Designing a minibinder against a nucleotidyltransferase domain

The target is a polymerase beta nucleotidyltransferase domain-containing protein from Alphaproteobacteria, possibly a single domain of it.

Target sequence: MAVTRSVAVYGFGSAFAKIGTPKIVANDVDLLILHQGVNLDSCRFAIACKRYLQDSVTYAHITMLSNTEEKHCQFIKTAQAVRLGTIHEACIGGDLKLLQRALRLLASPCKSHD

The starting binder is a helical protein of 68 residues: MSLYKEGLKEIEKLEKELGPEEKLEGYRILRKEFKKIDPSDEKKLEEMFDDVVEMGNAVLEIYKKYLN

The two are predicted to dock like this:
């Protein structure tokens, strides 16, 4: 019986810049899908998630790494990528809405709170 | 030339750009599955080929654009 598949989603680049890099207003959003990459099903799920996420966030530039590939290149650490959330196979639509909300908050100009 | 043979040729081109690194596990999983597909099953071949290329290009992009 298959275990529920999921992928982690990270943001990187200027839209998610932290210390030492002024964030004005990002024109582009760079996203990373981090997937298990252990078998055919996990790889295909990652590709499907990329398509779902691209359809939901048309202005995003989306790429992928497996856990093993990330371990070798340490991209998340090097790029100071920020974890945005997860897409679960059992809850794709809801997870995409949560990710869109997170992106709207990050892509907004620096505004007051209240 | 058949879709299977054309697919193998394009995969070889991509593999040259990616190099022989074992750290390309996702790409290699999909490539292995492509090679198992019945050459006459053109729909399955086309779908798997697209997946192989998408996975390989994603990793290539990270190395070329972000990690040098």
């Amino acid at each position: 019986m298959a275990v529920t598949r999921s992928v982690a989603v990270y943001g990187f680049g200027s839209a998610f810049a932290k210390i030492g890099t002024p964030k004005i207003v990002a024109n582009d959003v760079d996203l990373l899908i981090l997937h298990q990459g252990v078998n055919l099903d996990s790889c295909r799920f990652a590709i499907a998630c990329k398509r779902y996420l691209q359809d939901s966030v048309t202005y995003a530039h989306i790429t992928m790494l497996s856990n093993t590939e990330e371990k070798h290149c340490q991209f998340i650490k090097t790029a100071q990528a920020v974890r945005l959330g997860t897409i679960h196979e059992a809850c794709i639509g809801g997870d995409l809405k949560l990710l869109q909300r997170a992106l709207r908050l990050l892509a907004s100009p620096c505004k007051s709170h209240d | 030339m058949s879709l299977y043979k054309e697919g193998l040729k394009e995969i070889e081109k991509l593999e040259k750009e990616l190099g022989p690194e074992e750290k390309l596990e996702g790409y290699r999983i999909l490539r292995k599955e492509f090679k198992k597909i019945d050459p006459s099953d053109e729909k399955k071949l086309e779908e798997m080929f697209d997946d192989v290329v998408e996975m390989g290009n994603a990793v290539l992009e990270i190395y070329k654009k972000y990690l040098n």

The site spans the target helix running through Leu40 to Arg51, strand residues including His35 and His61 to Ser66, a helical stretch around Glu69 and Phe75, and nearby loops. All structures and binding outcomes here come from computation, and none is measured. Substitutions are always in the binder, and each variant is built on and compared with the reference, the best design so far.

1. Q: Does the p.Leu30Lys, p.Glu54Gln variant hold onto the target as well as the starting design? A: No, it is predicted to hold far less well, with no reliable bound arrangement. In the reference, Leu30 in helix 2 rests against target Cys43, and Glu54 in helix 3 forms salt bridges with target Lys50 and Arg51. Putting charge into a hydrophobic contact and neutralizing an acid could each be costly.

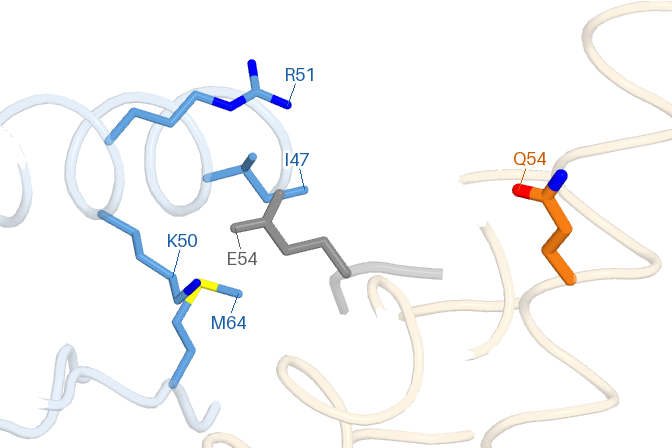
Position 54 with p.Glu54Gln overlaid on the earlier pose near target Lys50 and Arg51, with the old side chain gray, the new one orange and target residues blue. Throughout, dashed lines are the polar contacts of just the one model drawn; the text counts only contacts that most of the models share.

2. Q: Does binding survive p.Leu30Ala intact? A: No, predicted binding weakens greatly, and the binder finds no dependable placement. Alanine keeps the position nonpolar but lacks leucine's reach toward target Cys43, suggesting that bulk matters here.

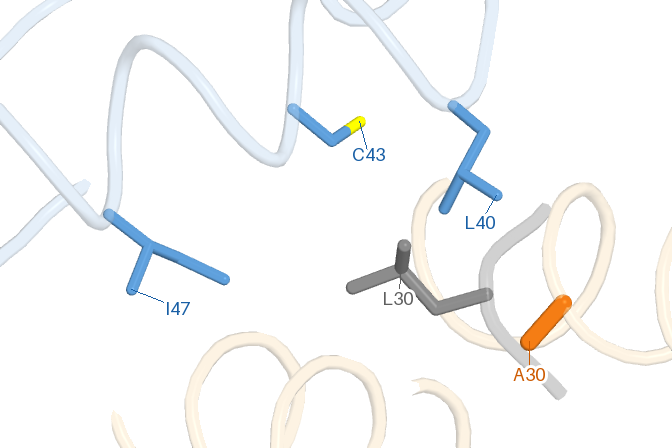
The p.Leu30Ala substitution with target Leu40, Cys43 and Ile47.

3. Q: Is it correct to say that the p.Tyr27Arg, p.Ala58Thr variant outperforms the reference? A: No, it is predicted to underperform badly, without a convincing docked structure. Tyr27 in helix 2 only grazes target Glu69, while Ala58 in helix 3 sits against target Met64 and makes a backbone hydrogen bond with target Thr63. Branched threonine may crowd this close approach, though either substitution could be responsible.

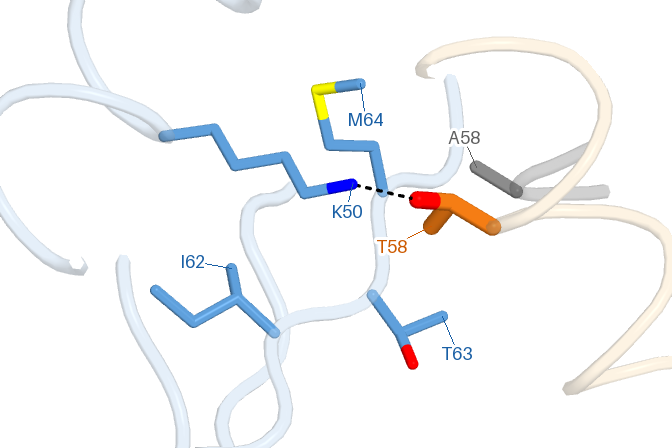
The p.Ala58Thr substitution beside target Thr63 and Met64.

4. Q: Does the p.Glu61His, p.Tyr66Val variant bind more tightly than the reference? A: No, the model has it binding less tightly. In helix 3, Glu61 hydrogen-bonds to target His61, whereas the new histidine merely brushes target Asp30 and Thr63. Tyr66 covers target Phe12 and Phe75, but valine reaches only Phe75. Either loss may outweigh a new contact between binder Ala58 and target Thr63.

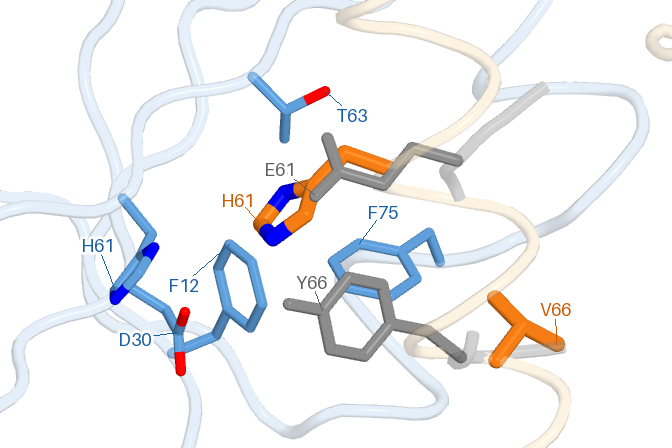
The p.Tyr66Val and p.Glu61His substitutions with target Phe12, Asp30, His61, Thr63 and Phe75.

5. Q: Does the p.Glu54Gly variant hold on as well as before? A: No, its predicted grip is weaker. The salt bridges to target Lys50 and Arg51 give way to a faint touch on Met64. Binder Met48 also loses target Leu40 and Arg44, although binder Ile29 picks up Leu40. The missing charge is a likely cause, and glycine may loosen the helix too.

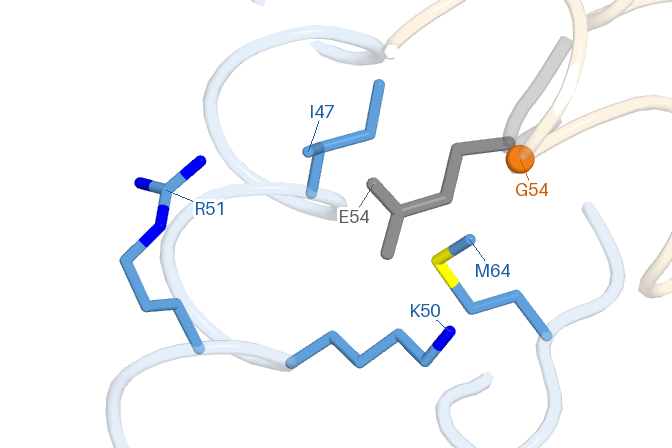
The p.Glu54Gly substitution with target Lys50, Arg51 and Met64.

6. Q: Does binding come through p.Met55Gln intact? A: No, it falls sharply in the prediction. Met55 in helix 3 nestles among target His35, Cys43, Ile47 and Met64, while glutamine makes just a hydrogen bond to His35. A polar group of similar length apparently cannot replace the packing in this largely hydrophobic patch.

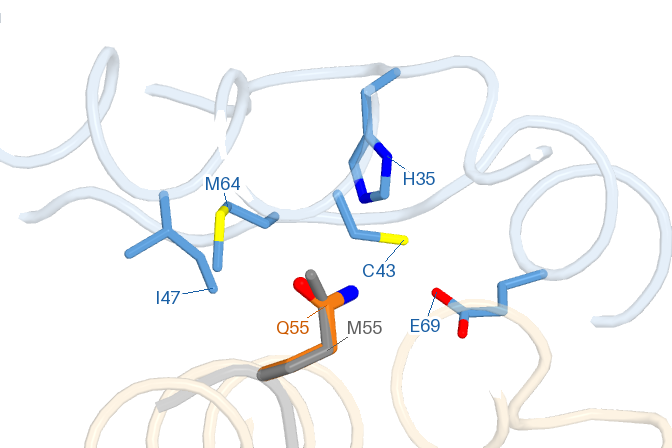
The p.Met55Gln substitution among target His35, Cys43, Ile47 and Met64.

7. Q: Is it correct that the p.Glu33Tyr, p.Glu54Gln variant outperforms the reference? A: No, it is computed to do far worse, and its position on the target is uncertain. Glu33 in helix 2 lies against target Leu40, and Glu54 pairs with target Lys50 and Arg51. Removing both acids may suit this basic helix poorly, but their effects cannot be separated.

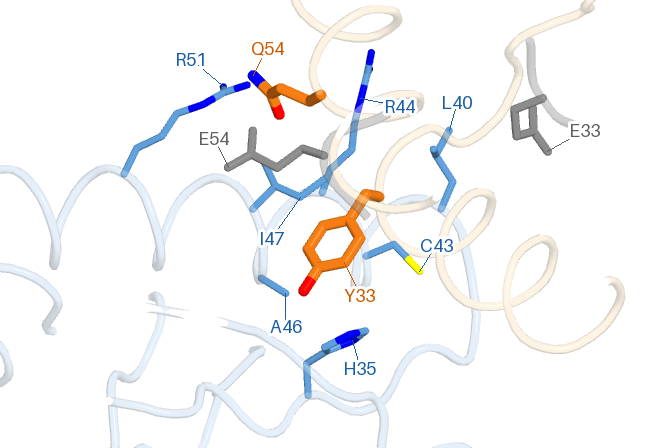
The p.Glu54Gln and p.Glu33Tyr substitutions overlaid on the earlier pose near target Leu40, Arg44, Ile47 and Arg51.

8. Q: Does the p.Lys23Arg variant bind more tightly than the reference? A: Yes, more tightly by prediction, and it becomes the reference. Lys23 in helix 2 leans on target His72, whereas arginine only skims target Glu69. Binder Glu22 takes over the His72 contact, and binder Glu25 settles against Glu69. Since the charge is unchanged, the gain may come from these neighbours fitting better.

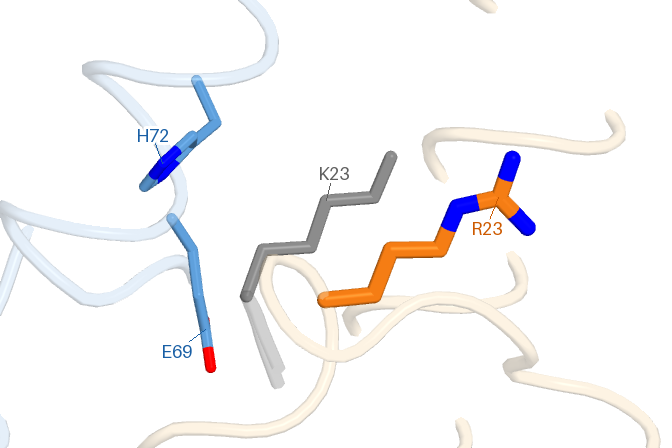
The p.Lys23Arg substitution near target Glu69 and His72.

9. Q: Does the p.Asp50Glu variant hold on as well as before? A: Yes, about as well in the model, so the reference stays. Neither acid at this helix 3 position keeps contact with the target, which probably explains why the extra length matters little.

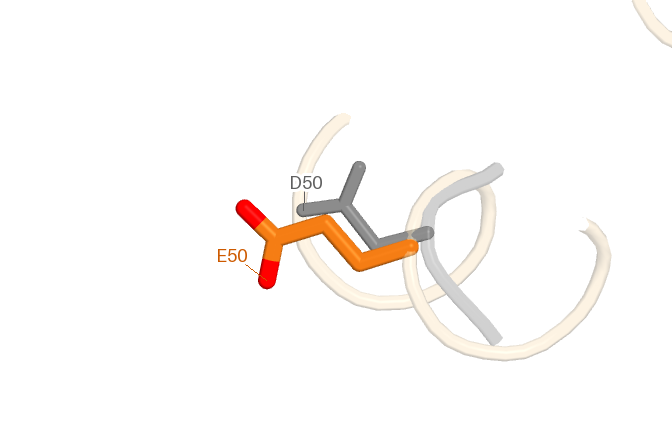
The p.Asp50Glu substitution, with no target residue close enough to draw.

10. Q: Does binding survive p.Glu33Met intact? A: No, it is expected to weaken severely, with no trustworthy complex emerging. Glu33's contact with target Leu40 does not explain this, since methionine should suit a leucine partner. The acid may help through longer-range attraction to nearby target Arg44.

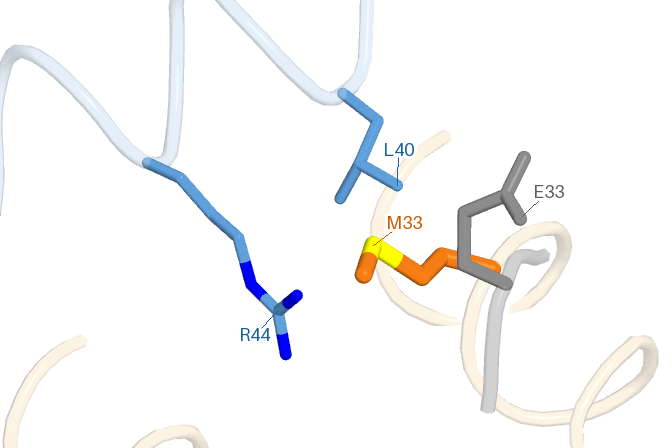
The p.Glu33Met substitution overlaid on the earlier pose beside target Leu40 and Arg44.

11. Q: Is it correct that the p.Gly7Arg, p.Ile29Trp variant outperforms the reference? A: Yes, it is predicted to do better, and both substitutions are carried forward. Position 7 in helix 1 makes no lasting target contact either way. In helix 2, Trp29 keeps isoleucine's contacts with target Val38, Asn39 and Cys43 and adds a hydrogen bond to the backbone of target Gly37. Binder Glu22 gains a hydrogen bond to target His72, and binder Glu25 reaches Gly37. Tryptophan's broad ring and NH donor offer a plausible explanation, but it is not tested alone.

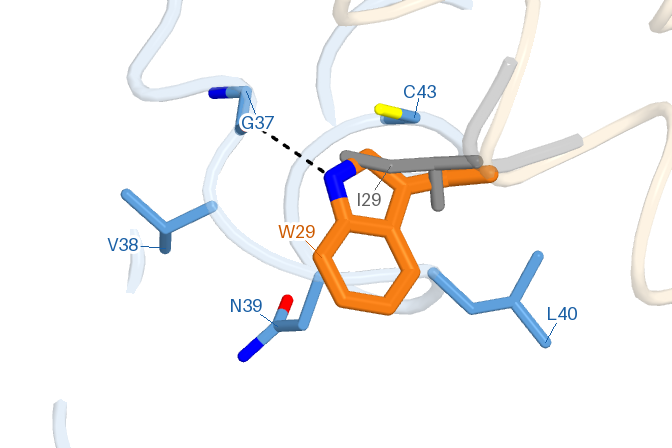
The p.Ile29Trp substitution with target Gly37, Val38, Asn39 and Cys43.

12. Q: Does the p.Leu30Lys, p.Ala58Phe variant bind more tightly than the reference? A: No, far less tightly by prediction, with no credible binding mode. In the reference, Leu30 meets target Cys43 and Ile47, and Ala58 fits against target Thr63 and Met64. Lysine's charge and phenylalanine's bulk could each disrupt these contacts.

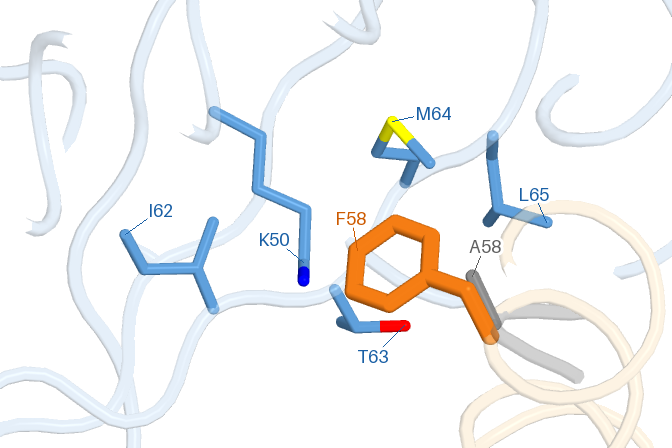
The p.Ala58Phe substitution overlaid on the earlier pose near target Thr63, Met64 and Leu65.

13. Q: Does the p.Tyr63Ile variant hold on as well as before? A: No, its modelled hold is weaker. Binder Tyr63 in helix 3 touches target Cys73, and shorter isoleucine keeps no target contact. Binder Glu25 also loses target Gly37, and binder Leu67 loses target Thr78, so the ring may help seat the wider interface.

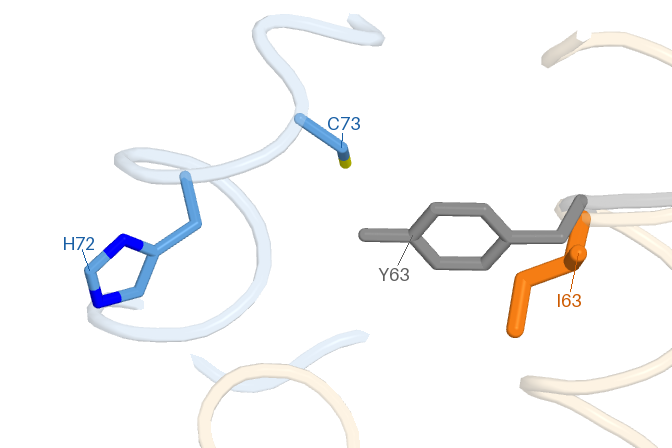
The p.Tyr63Ile substitution near target His72 and Cys73.

14. Q: Does binding survive p.Arg23Glu intact? A: No, predicted binding drops steeply. Both side chains just graze target Glu69, but binder Glu22 loses its hydrogen bond and packing with target His72, and binder Glu25 no longer rests on Glu69. Repulsion between the new acid and Glu69 may unsettle this end of helix 2.

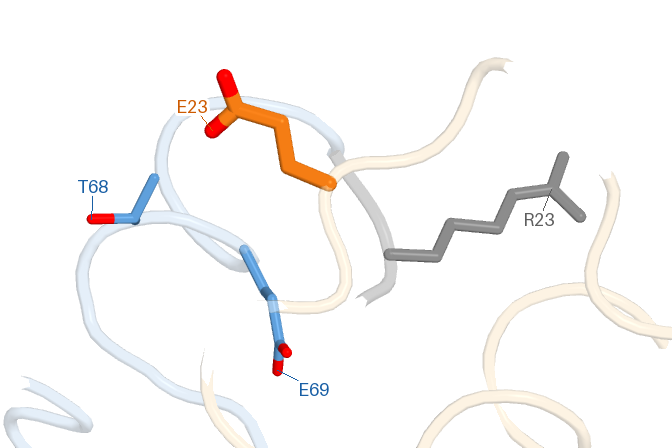
The p.Arg23Glu substitution near target Thr68 and Glu69.

15. Q: Is it correct that the p.Leu24Lys variant outperforms the reference? A: Yes, it comes out ahead in the prediction and becomes the reference. Leucine and lysine at this helix 2 position both make only glancing contact with target Glu69, and binder Val59 loses target Leu65. The contacts do not explain the gain, though attraction to Glu69 may contribute.

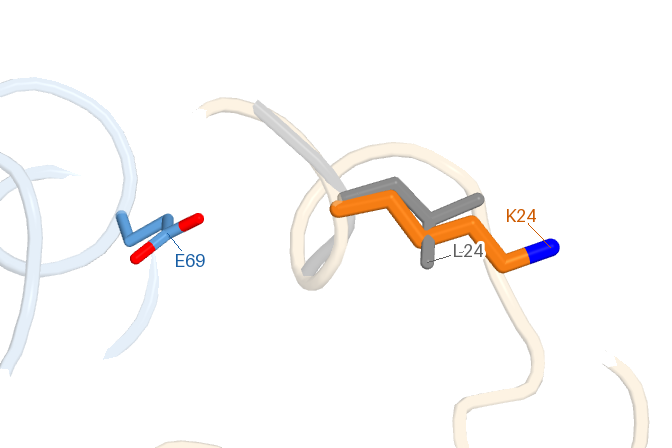
The p.Leu24Lys substitution near target Glu69.

16. Q: Does the p.Glu22Thr, p.Ile62Tyr variant bind more tightly than the reference? A: No, its computed binding is much weaker. Thr22 gives up glutamate's contact with target His72. In helix 3, Tyr62 keeps isoleucine's contacts with target Leu65 and Phe75, adds Cys73, and trades packing against Thr63 for a backbone hydrogen bond. Binder Lys24 and Leu30 gain contacts, but binder Glu25 and Gly26 lose their hydrogen bonds to target Thr68 and Glu69, respectively, and Glu25 sits close to Glu69's like charge. Either substitution might shift helix 2.

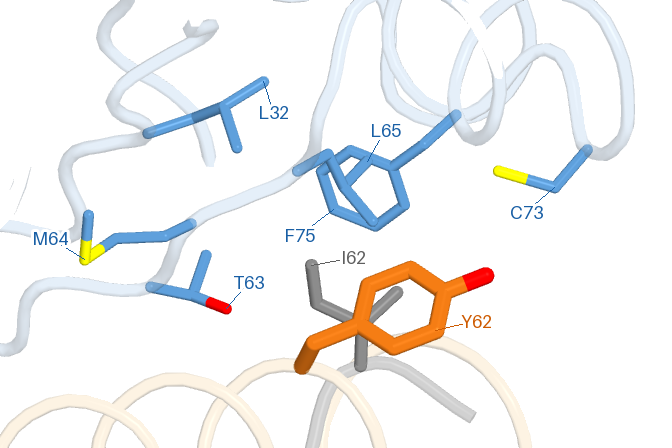
The p.Ile62Tyr substitution with target Thr63, Leu65, Cys73 and Phe75.

17. Q: Does the p.Arg23Asp variant hold on as well as before? A: No, it is predicted to hold less well. Aspartate lightly touches target Glu69, as arginine does, and also His72. As with glutamate here, negative charge near Glu69 is the likely drawback.

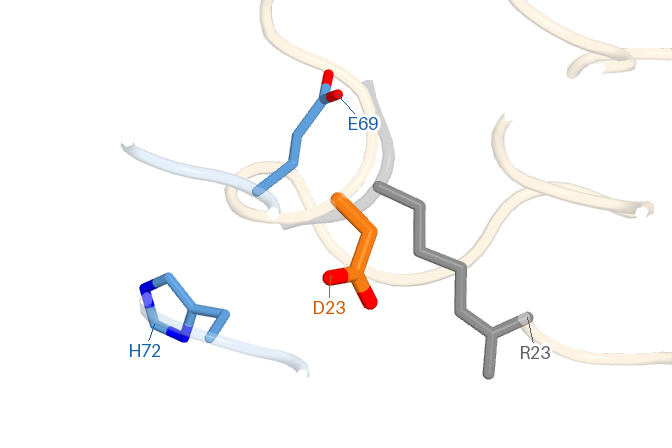
The p.Arg23Asp substitution near target Glu69 and His72.

The best design overall is variant 15, carrying p.Gly7Arg, p.Lys23Arg, p.Leu24Lys and p.Ile29Trp. It is predicted to bind far better than the start, with a confidently modelled interface.

Final sequence: MSLYKERLKEIEKLEKELGPEERKEGYRWLRKEFKKIDPSDEKKLEEMFDDVVEMGNAVLEIYKKYLN

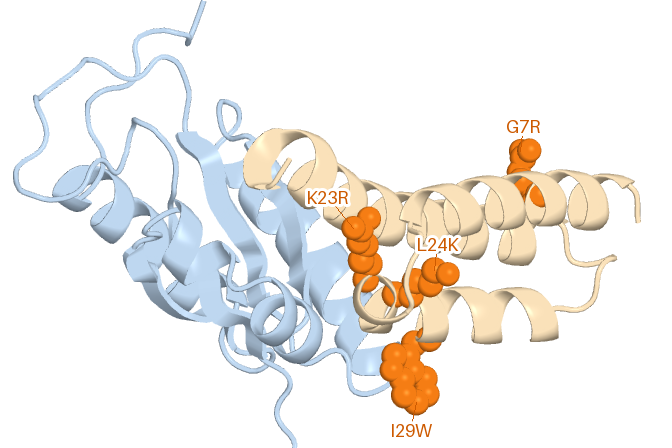
The whole final complex, with the target pale blue, the binder pale orange and side chains that differ from the start as orange spheres.

What does this target want from a binder? The predictions favor substantial hydrophobic side chains at binder positions 30 and 55, against target Cys43 and Ile47, and tyrosine at 63 beside target Cys73. They favor glutamate at 33 and 54 along the target's basic helix, where binder Asp51 also pairs with target Arg44 and Arg51. Near target Glu69 they favor arginine at 23 and lysine at 24, with binder Glu22, Glu25 and Gly26 in contact around target Thr68 to His72.

Support for the binder's Trp29, small Ala58, Glu61, Ile62 and Tyr66 is less direct, since these positions change only in paired substitutions. The predictions argue against shrinking position 30, making 55 polar, removing the acids at 33 or 54, dropping the ring at 63 and placing an acid at 23.